# A nanobody against a HutD family protein

The binder covers a patch of strands and flanking loops on a HutD family protein from Burkholderiaceae, where aromatic side chains lie among charged and polar ones. Structures and binding effects alike are computed here, not measured.

Target: MSPTLIRGAALVASPWKNGGGITREVASCAYEWRVSIADIDRDGPFSRFDGIDRLLIVLDGAGMTLGAGVLGEFDVASFPGEAPVTAHLANGPVRVFNLMTYRGAARASVDIVRAPGRRTLAADTVLLLCAQGSVEVQAGPACIALTPLDTLRIDRTNPVEIAIEGDGVLVCTSLDTEADS

Starting nanobody: QVQLQESGGGLVQPGGSLRLSCAASGRTPRNAIMGWFRQAPGKGREFVASISWDGGSTDYTDSVKGRFTISRDNAKNTMYLQMNNLKPEDTATYYCARDDFGSYYNSAAGYHHWGQGTQVTVSS

Computed backbone of the complex, before any changes:
């Protein structure tokens, strides 16, 4: 097993069509899922995506109202991509974690872990994104230091045990390809 | 693995026309956006045109508006770029690309699947 380190500093910004923000993709799997970090600079509607489920976590900023929900730091919103959702920023820009999955093609779960801790993660792909502070992750023989927006990607079919040290916050995303029934 | 294969490039005189094709293997997701990018020697990849796969909505960089037309044939899983009134500054390697989630706008960073490119040379 060889984890892949994705440095936040290496992520490439993609401006939105409407100019209201930028998105940096962290990782993706064709036809299945995409994980990205977005900086939202102004109020506006989210694009609609048929057949997509979305999960959003505020990582930084004063927060926002998203539809009827109020989201502060590390609050989680889940909604179908078809939903007509508008963001209203509470005070200035907001940085968000954004997870998209094609419904029926992939299944996802997210866990927010404050260091120190231990987890056993069992998924086809595990993404360990450092959201805050500094985190040292031990996965088997590898020991990797993460700072904000760094991500450790682990592609496995067997459970992986991780030990998490430091004073940071980790967004742990577990992603599985759904089997056809 | 998704494969994108361009064809239709060549040498053409100023004022001439070419039609580029991009055939994609496998199915194209309905949220996908397909695009054409070009790269002249010593420069980065420049957005040329994009089309949404489901709705057929199009966008173009300013320098090609009115001269280039992007289209797709969903049944053939193929995208096209009709290039009319070609100019020497259109000389470049043209790449087709696909964004499976349609999340990004006209940025090469949002596209994960790329063809190998086809050369277009506009010269007297």
């Amino acid at each position: 097993m060889s984890p892949t380190l994705i440095r936040g500093a290496a992520l490439v910004a993609s401006p939105w069509k409407n100019g209201g923000g930028i998105t940096r993709e962290v990782a993706s799997c064709a036809y299945e899922w995409r994980v990205s970090i977005a900086d939202i600079d102004r109020d506006g509607p989210f694009s609609r995506f048929d057949g997509i489920d979305r999960l959003l976590i505020v990582l930084d900023g004063a927060g926002m109202t998203l539809g009827a929900g109020v989201l502060g730091e590390f609050d989680v919103a889940s909604f179908p991509g078809e939903a007509p959702v508008t963001a209203h920023l509470a005070n200035g820009p907001v940085r968000v974690f954004n997870l998209m999955t094609y419904r029926g093609a992939a299944r996802a779960s997210v866990d927010i872990v404050r260091a120190p801790g231990r987890r056993t993660l069992a998924a086809d792909t595990v993404l360990l994104l450092c959201a805050q502070g500094s985190v040292e992750v031990q996965a088997g023989p590898a020991c990797i230091a993460l700072t904000p927006l760094d991500t450790l990607r682990i592609d496995r079919t067997n459970p992986v045990e991780i030990a998490i040290e430091g004073d940071g916050v980790l967004v742990c995303t577990s992603l599985d390809t759904e089997a056809d029934s | 693995q998704v494969q994108l294969q361009e064809s239709g490039g060549g040498l053409v005189q100023p004022g001439g026309s070419l039609r580029l094709s991009c055939a994609a293997s496998g199915r194209t997701p309905r949220n996908a956006i397909m695009g054409w990018f070009r790269q002249a020697p010593g420069k980065g990849r420049e957005f040329v045109a994009s089309i949404s796969w489901d709705g057929g909505s199009t966008d173009y960089t300013d320098s090609v508006k009115g001269r280039f037309t992007i289209s797709r044939d969903n049944a053939k899983n193929t995208m096209y770029l009709q290039m009319n009134n070609l100019k020497p500054e259109d000389t470049a390697t043209y790449y087709c690309a696909r964004d499976d989630f349609g999340s990004y706008y006209n940025s090469a960073a949002g596209y994960h699947h790329w063809g190998q490119g086809t050369q277009v040379t506009v010269s007297s």

Numbering is sequential along each chain, not an antibody scheme. Each round makes swaps in the parent, the best design so far.

## CDR3 along the target's Ser14–Lys17 loop

Round 1 flags R30S + Y104D as probably tighter than the parent, by prediction. In CDR3, Tyr104 lies against target Ser14, Thr23 and Arg34; Asp104 instead forms a salt bridge with target Lys17. Binder Tyr105 gains a hydrogen bond to target Thr23, while binder Asp99 loses its salt bridge to target Arg34. CDR1 position 30 only grazes target Asp50 either way. The new charge pair plausibly helps, though neither swap is isolated. Both carry forward.

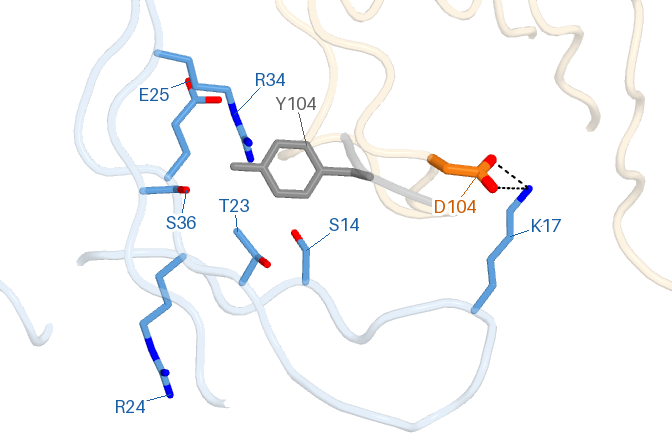
Y104D near target Ser14, Lys17 and Arg34, with the old side chain gray, the new one orange and target residues blue. Here and below, any dashes link polar atoms that lie close in one sampled model; the discussion ignores those that don't recur across predictions.

Round 2 brings Y105T + N106Y, and predicted binding moves upward. Thr105 gives up the tyrosine's hydrogen bonds to target Thr23 and Arg34, keeps touching Ser14 and bonds to the backbone of Pro15. Tyr106 rests on target Lys17, which Asn106 hardly reached, and binder Asp104 gains a backbone-to-backbone bond with that lysine. CDR3 seems to follow the loop more closely. This becomes the parent.

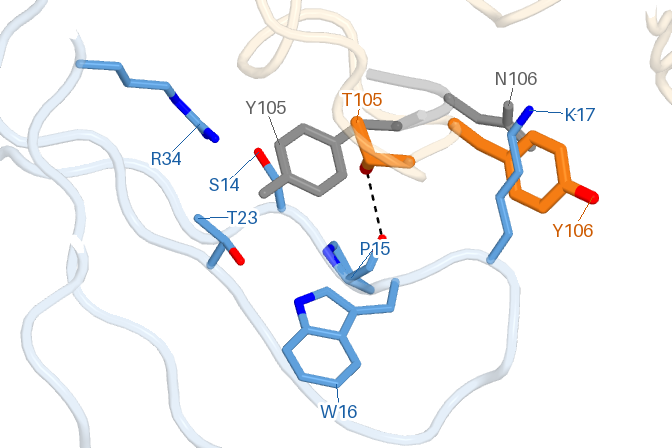
Y105T + N106Y beside target Ser14, Pro15 and Lys17.

## The target's Arg34–Tyr102 patch and neighboring loop

In round 3, the F101L + A109L variant's affinity is estimated to be far lower than the parent's. Binder Phe101 nestles among target Glu32, Trp33, Arg34, Ile52, Met100 and Tyr102, while Ala109 touches target Val12. The variant cannot be placed reliably. Leucine may lack the flat face that suits the first site, or crowd the second.

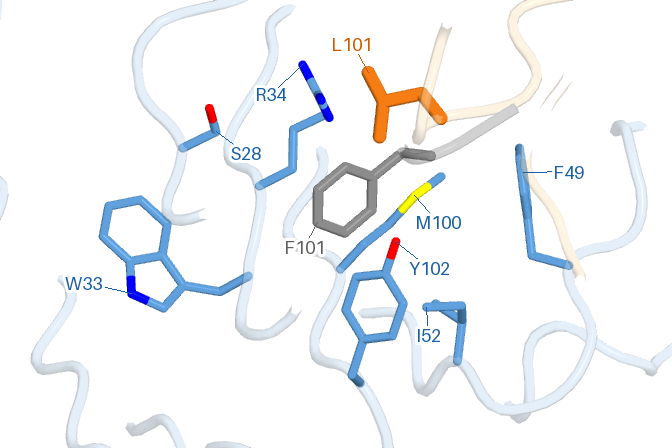
F101L among target Trp33, Arg34, Met100 and Tyr102.

Judged against the parent, round 4's S103Y + Y106V confers greatly diminished predicted binding. The parent's Ser103 hydrogen-bonds to target Arg34, and its Tyr106 covers target Lys17. No dependable arrangement emerges, but a ring may not fit the serine's space, and valine offers the lysine less surface.

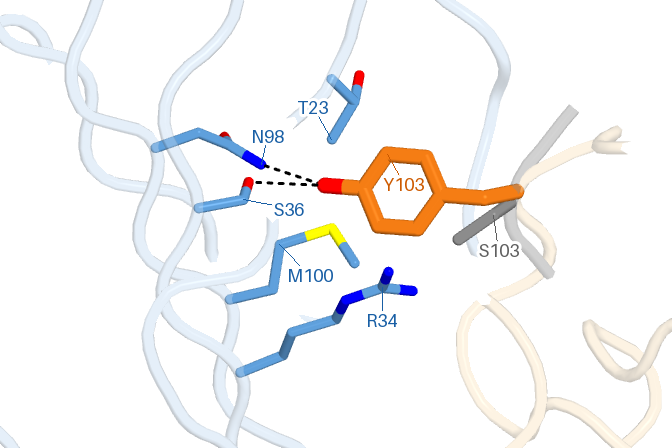
S103Y near target Thr23, Arg34 and Met100.

For round 5's D104W + Y106Q, modelled affinity falls sharply. Both swaps replace binder residues that hold target Lys17, removing a complementary charge and a ring that can lie along the lysine's carbon chain. That is a plausible cause, though the new contacts are uncertain.

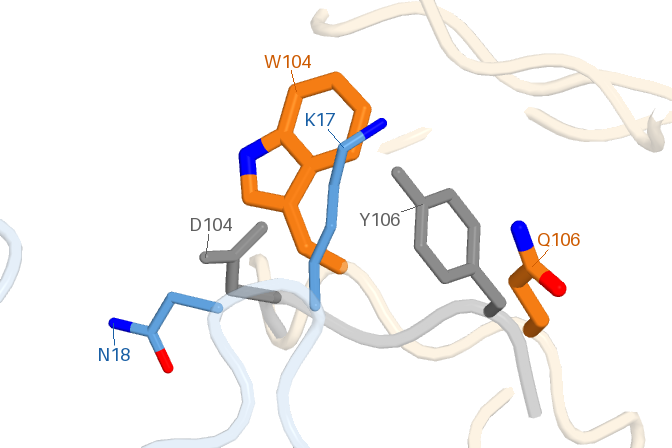
D104W + Y106Q beside target Lys17 and Asn18.

Carrying S107T + G110S in round 6, the modelled complex appears about as stable as the parent's. Thr107 touches target Ser14 as Ser107 does, and Ser110 adds a hydrogen bond to it where glycine made scant contact. Binder Thr105 loses its bond to target Pro15, so gain and loss may cancel. The parent stays.

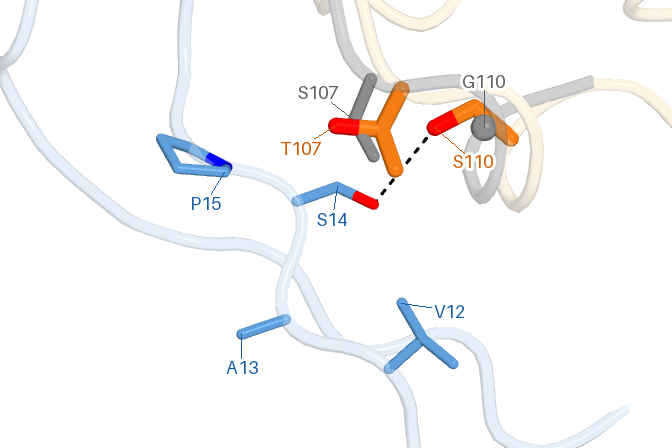
S107T + G110S near target Val12, Ser14 and Pro15.

Round 7 flags F101Q + Y106P as probably much looser in the prediction, with no trustworthy placement. Glutamine puts a polar amide where the binder's ring meets target Trp33, Met100 and Tyr102. Proline removes the ring over target Lys17 and restricts the backbone. Either could be costly.

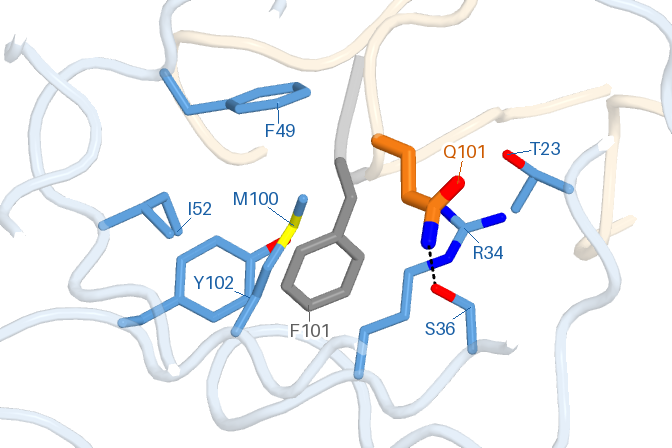
F101Q among target Arg34, Ile52, Met100 and Tyr102.

Round 8 pairs S50Y + D104S, and predicted binding heads steeply downward. CDR2's Ser50 only brushes target Lys17, whereas Asp104 lies against it. Serine could keep the backbone bond but supplies no negative charge, and Tyr50 adds bulk nearby. With the docking unresolved, these remain conjectures.

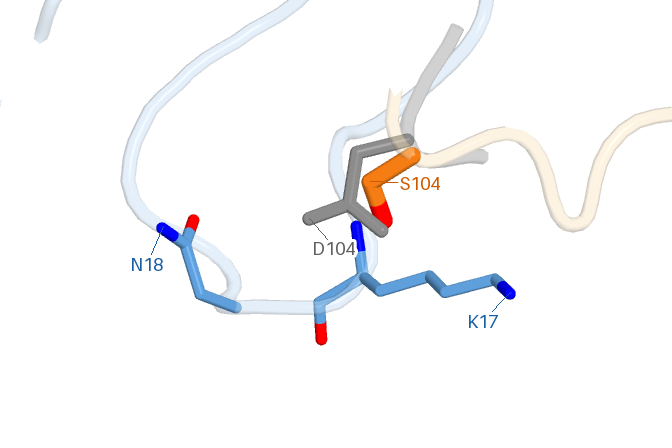
D104S near target Lys17 and Asn18, with the variant laid onto the earlier design's pose.

## Around the target's Ser14 and Glu25

In round 9, the G110V + H112Q variant's affinity is estimated to be higher than the parent's. Gln112 keeps the histidine's hydrogen bond to target Glu25. Val110 skims target Ser14, like the glycine, and now Glu25 too. The gains lie elsewhere: binder Asp100 bonds to the backbone of target Tyr31, binder Ser107 bonds to target Ser14, and binder His113 meets target Ala30. The pair may settle CDR3 as a whole, and both swaps join the parent.

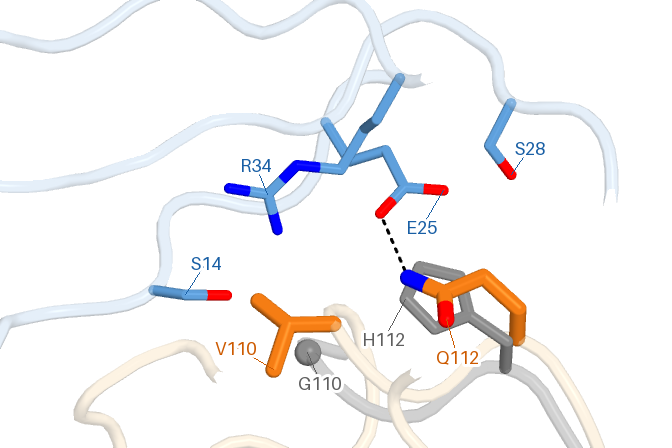
G110V + H112Q near target Ser14, Glu25 and Arg34.

Against this new parent, round 10's T105P + Y106G confers much weaker predicted binding. Proline cannot donate a hydrogen bond as Thr105 does to target Pro15, and glycine leaves no side chain to cover target Lys17. Both also alter backbone flexibility, which may be why no clear binding mode appears.

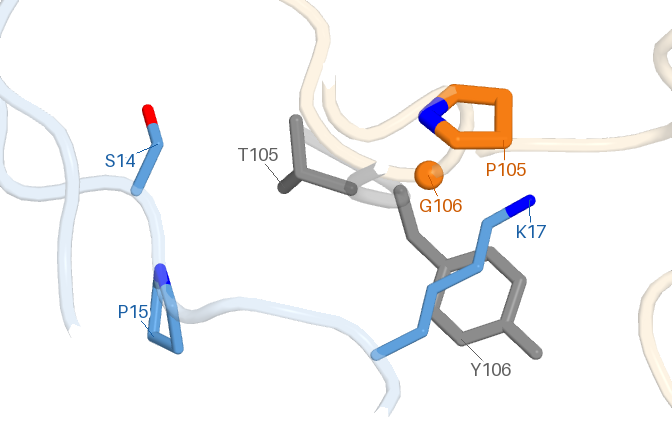
T105P + Y106G near target Ser14, Pro15 and Lys17, with the variant laid onto the earlier design's pose.

For round 11's D99I + Q112N, computed affinity drops a long way. Asp99 is in marginal contact with target Arg34, and Ile99 makes no lasting contact. Asn112, one carbon shorter than glutamine, loses the bond to target Glu25. Binder Asn31 and Asp100 also lose their bonds to target Tyr102, and Asp100 its bond to Tyr31, suggesting a wider disturbance.

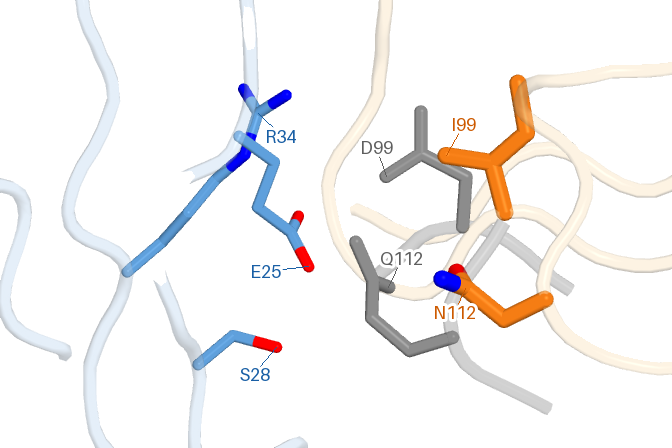
D99I + Q112N near target Glu25, Ser28 and Arg34.

Carrying F101W + Q112N in round 12, the modelled complex appears far less stable. Trp101 keeps the phenylalanine's partners and adds target Glu32 and Ile52, but Asn112 again misses Glu25, only grazing Ala30. Hydrogen bonds from binder Asn31 to target Tyr102 and binder Asp100 to target Tyr31 disappear again, and binder His113 leaves target Ala30. The repetition casts suspicion on Asn112 without clearing tryptophan.

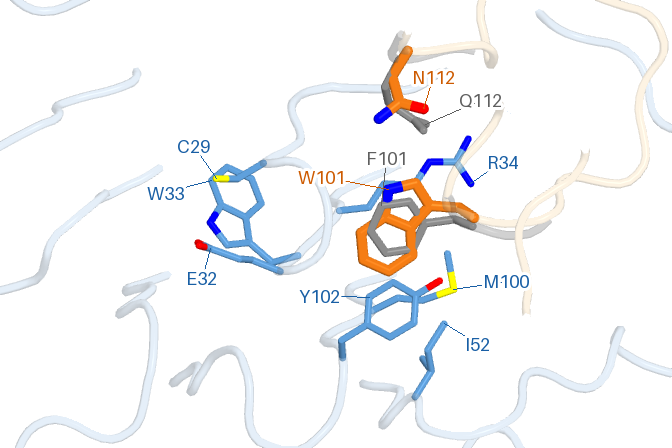
F101W + Q112N with target Trp33, Arg34, Met100 and Tyr102.

## The rim: target Val12, Phe49 and Asp50

Round 13 flags W53R + A109T as probably far looser, according to the prediction. CDR2's Trp53 has no persistent target contact, and Ala109 sits against target Val12. Threonine may be too bulky or polar there, or Trp53 may support the binder's own loops. The variant's position is too uncertain to tell.

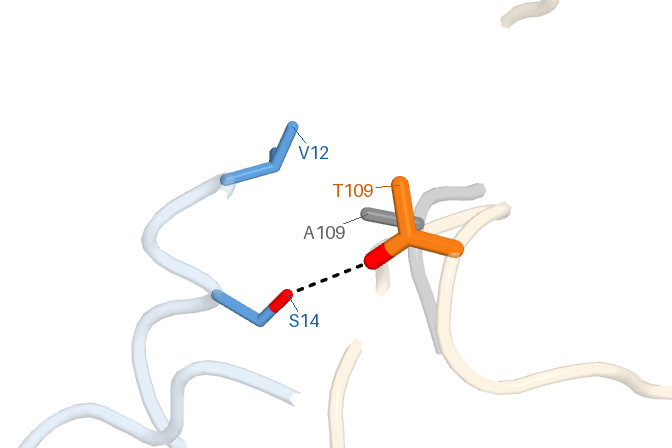
A109T beside target Val12 and Ser14.

With P29F + G102L in round 14, predicted binding turns strongly downward, and no convincing complex forms. CDR1's Pro29 lies against target Tyr31 and Tyr102, while CDR3's Gly102 just reaches target Phe49. Proline and glycine often set a loop's shape, so larger replacements could distort both loops.

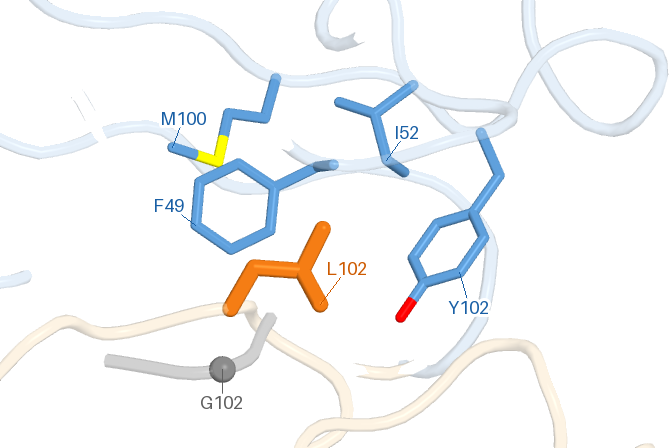
G102L near target Phe49, Ile52, Met100 and Tyr102.

In round 15, the S30R + V110F variant's affinity is estimated to be far below the parent's. Arg30 forms a salt bridge with target Asp50, where serine has no stable contact. Phe110 goes well beyond the valine's light touch, spreading over target Ser14, Thr23, Arg24, Glu25 and Arg34, and binder Phe101 gains target Ile52. These added contacts do not explain the loss.

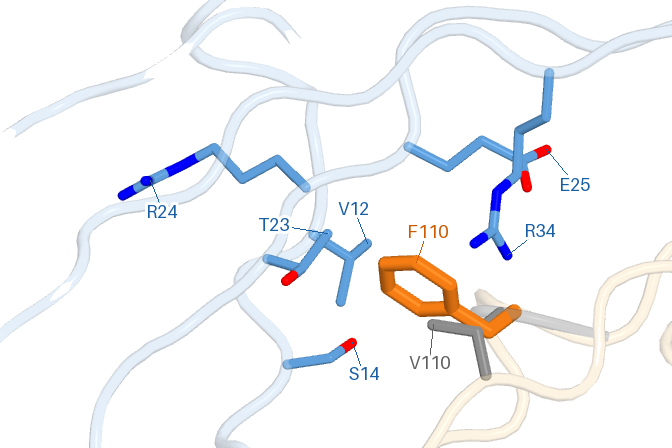
V110F near target Ser14, Thr23, Glu25 and Arg34.

## CDR3 side chains facing target Ser14 and Glu25

Judged against the parent, round 16's S50Q + S107I confers severely reduced predicted binding. Isoleucine lacks the hydroxyl with which Ser107 can bond to target Ser14, and glutamine lengthens a binder side chain at the edge of target Lys17. Lost bonding or crowding could be responsible, but the new geometry is undetermined.

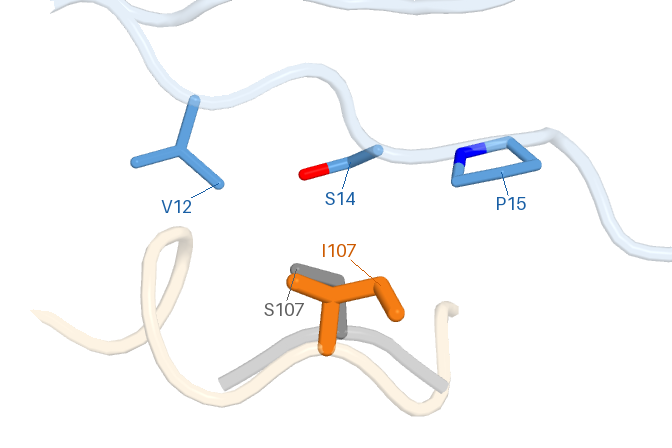
S107I beside target Val12, Ser14 and Pro15.

For round 17's T105S + Q112D, predicted affinity falls. Ser105 keeps the bond to target Pro15 but loses the threonine's contact with Ser14. Asp112 replaces a hydrogen bond to target Glu25 with a like charge nearby. It forms a salt bridge with target Arg34, as does binder Asp99; binder Val110's backbone also bonds to that arginine, and Phe101 gains target Ile52. Repulsion and lost packing may outweigh these gains.

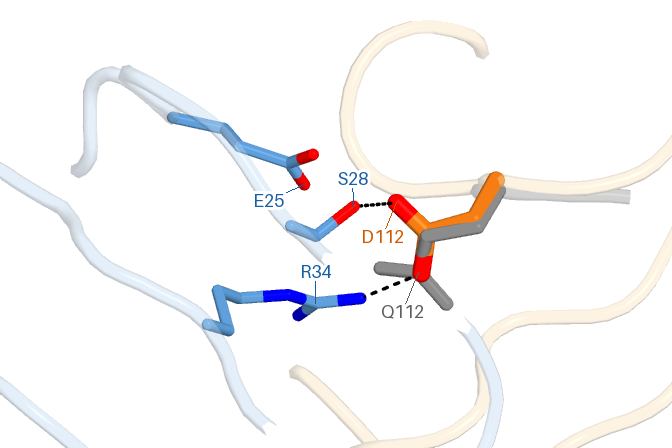
Q112D near target Glu25, Ser28 and Arg34.

## The whole interface

The best design is the round 9 variant, carrying R30S + Y104D + Y105T + N106Y + G110V + H112Q. Its predicted binding is far better than the start's, with moderate confidence in the modelled interface.

Final nanobody: QVQLQESGGGLVQPGGSLRLSCAASGRTPSNAIMGWFRQAPGKGREFVASISWDGGSTDYTDSVKGRFTISRDNAKNTMYLQMNNLKPEDTATYYCARDDFGSDTYSAAVYQHWGQGTQVTVSS

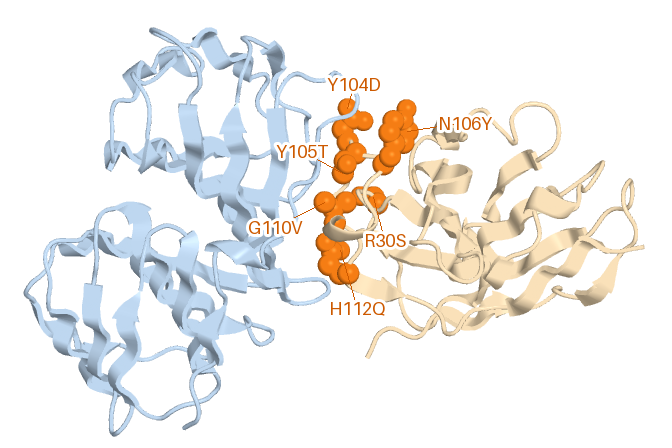
The final complex, target pale blue and binder pale orange, with side chains that differ from the start as orange spheres.

Because every swap comes paired, preferences at single positions are inferences. The predictions favor keeping binder Phe101 against target Trp33, Arg34, Met100 and Tyr102, with a small hydrogen-bonding Ser103 beside Arg34. Binder Pro29, Asn31 and Asp100 hold the adjoining surface around target Tyr31 and Tyr102 through packing and hydrogen bonds.

At target Lys17, they favor an acid at binder position 104 and an aromatic ring at 106, supported by a salt bridge from binder Asp59. Along target Val12, Ser14 and Pro15, compact binder residues suit: hydroxyl groups at 105 and 107, alanine at 109 and valine at 110. Target Glu25 is best met by a hydrogen-bond donor at binder position 112 with the reach of glutamine.

The predictions disfavor pairs that shorten position 112 or make it acidic, replace Phe101, strip the binder's side chains from target Lys17, or add substantial bulk at its small positions. Extra contacts alone do not ensure better predicted binding.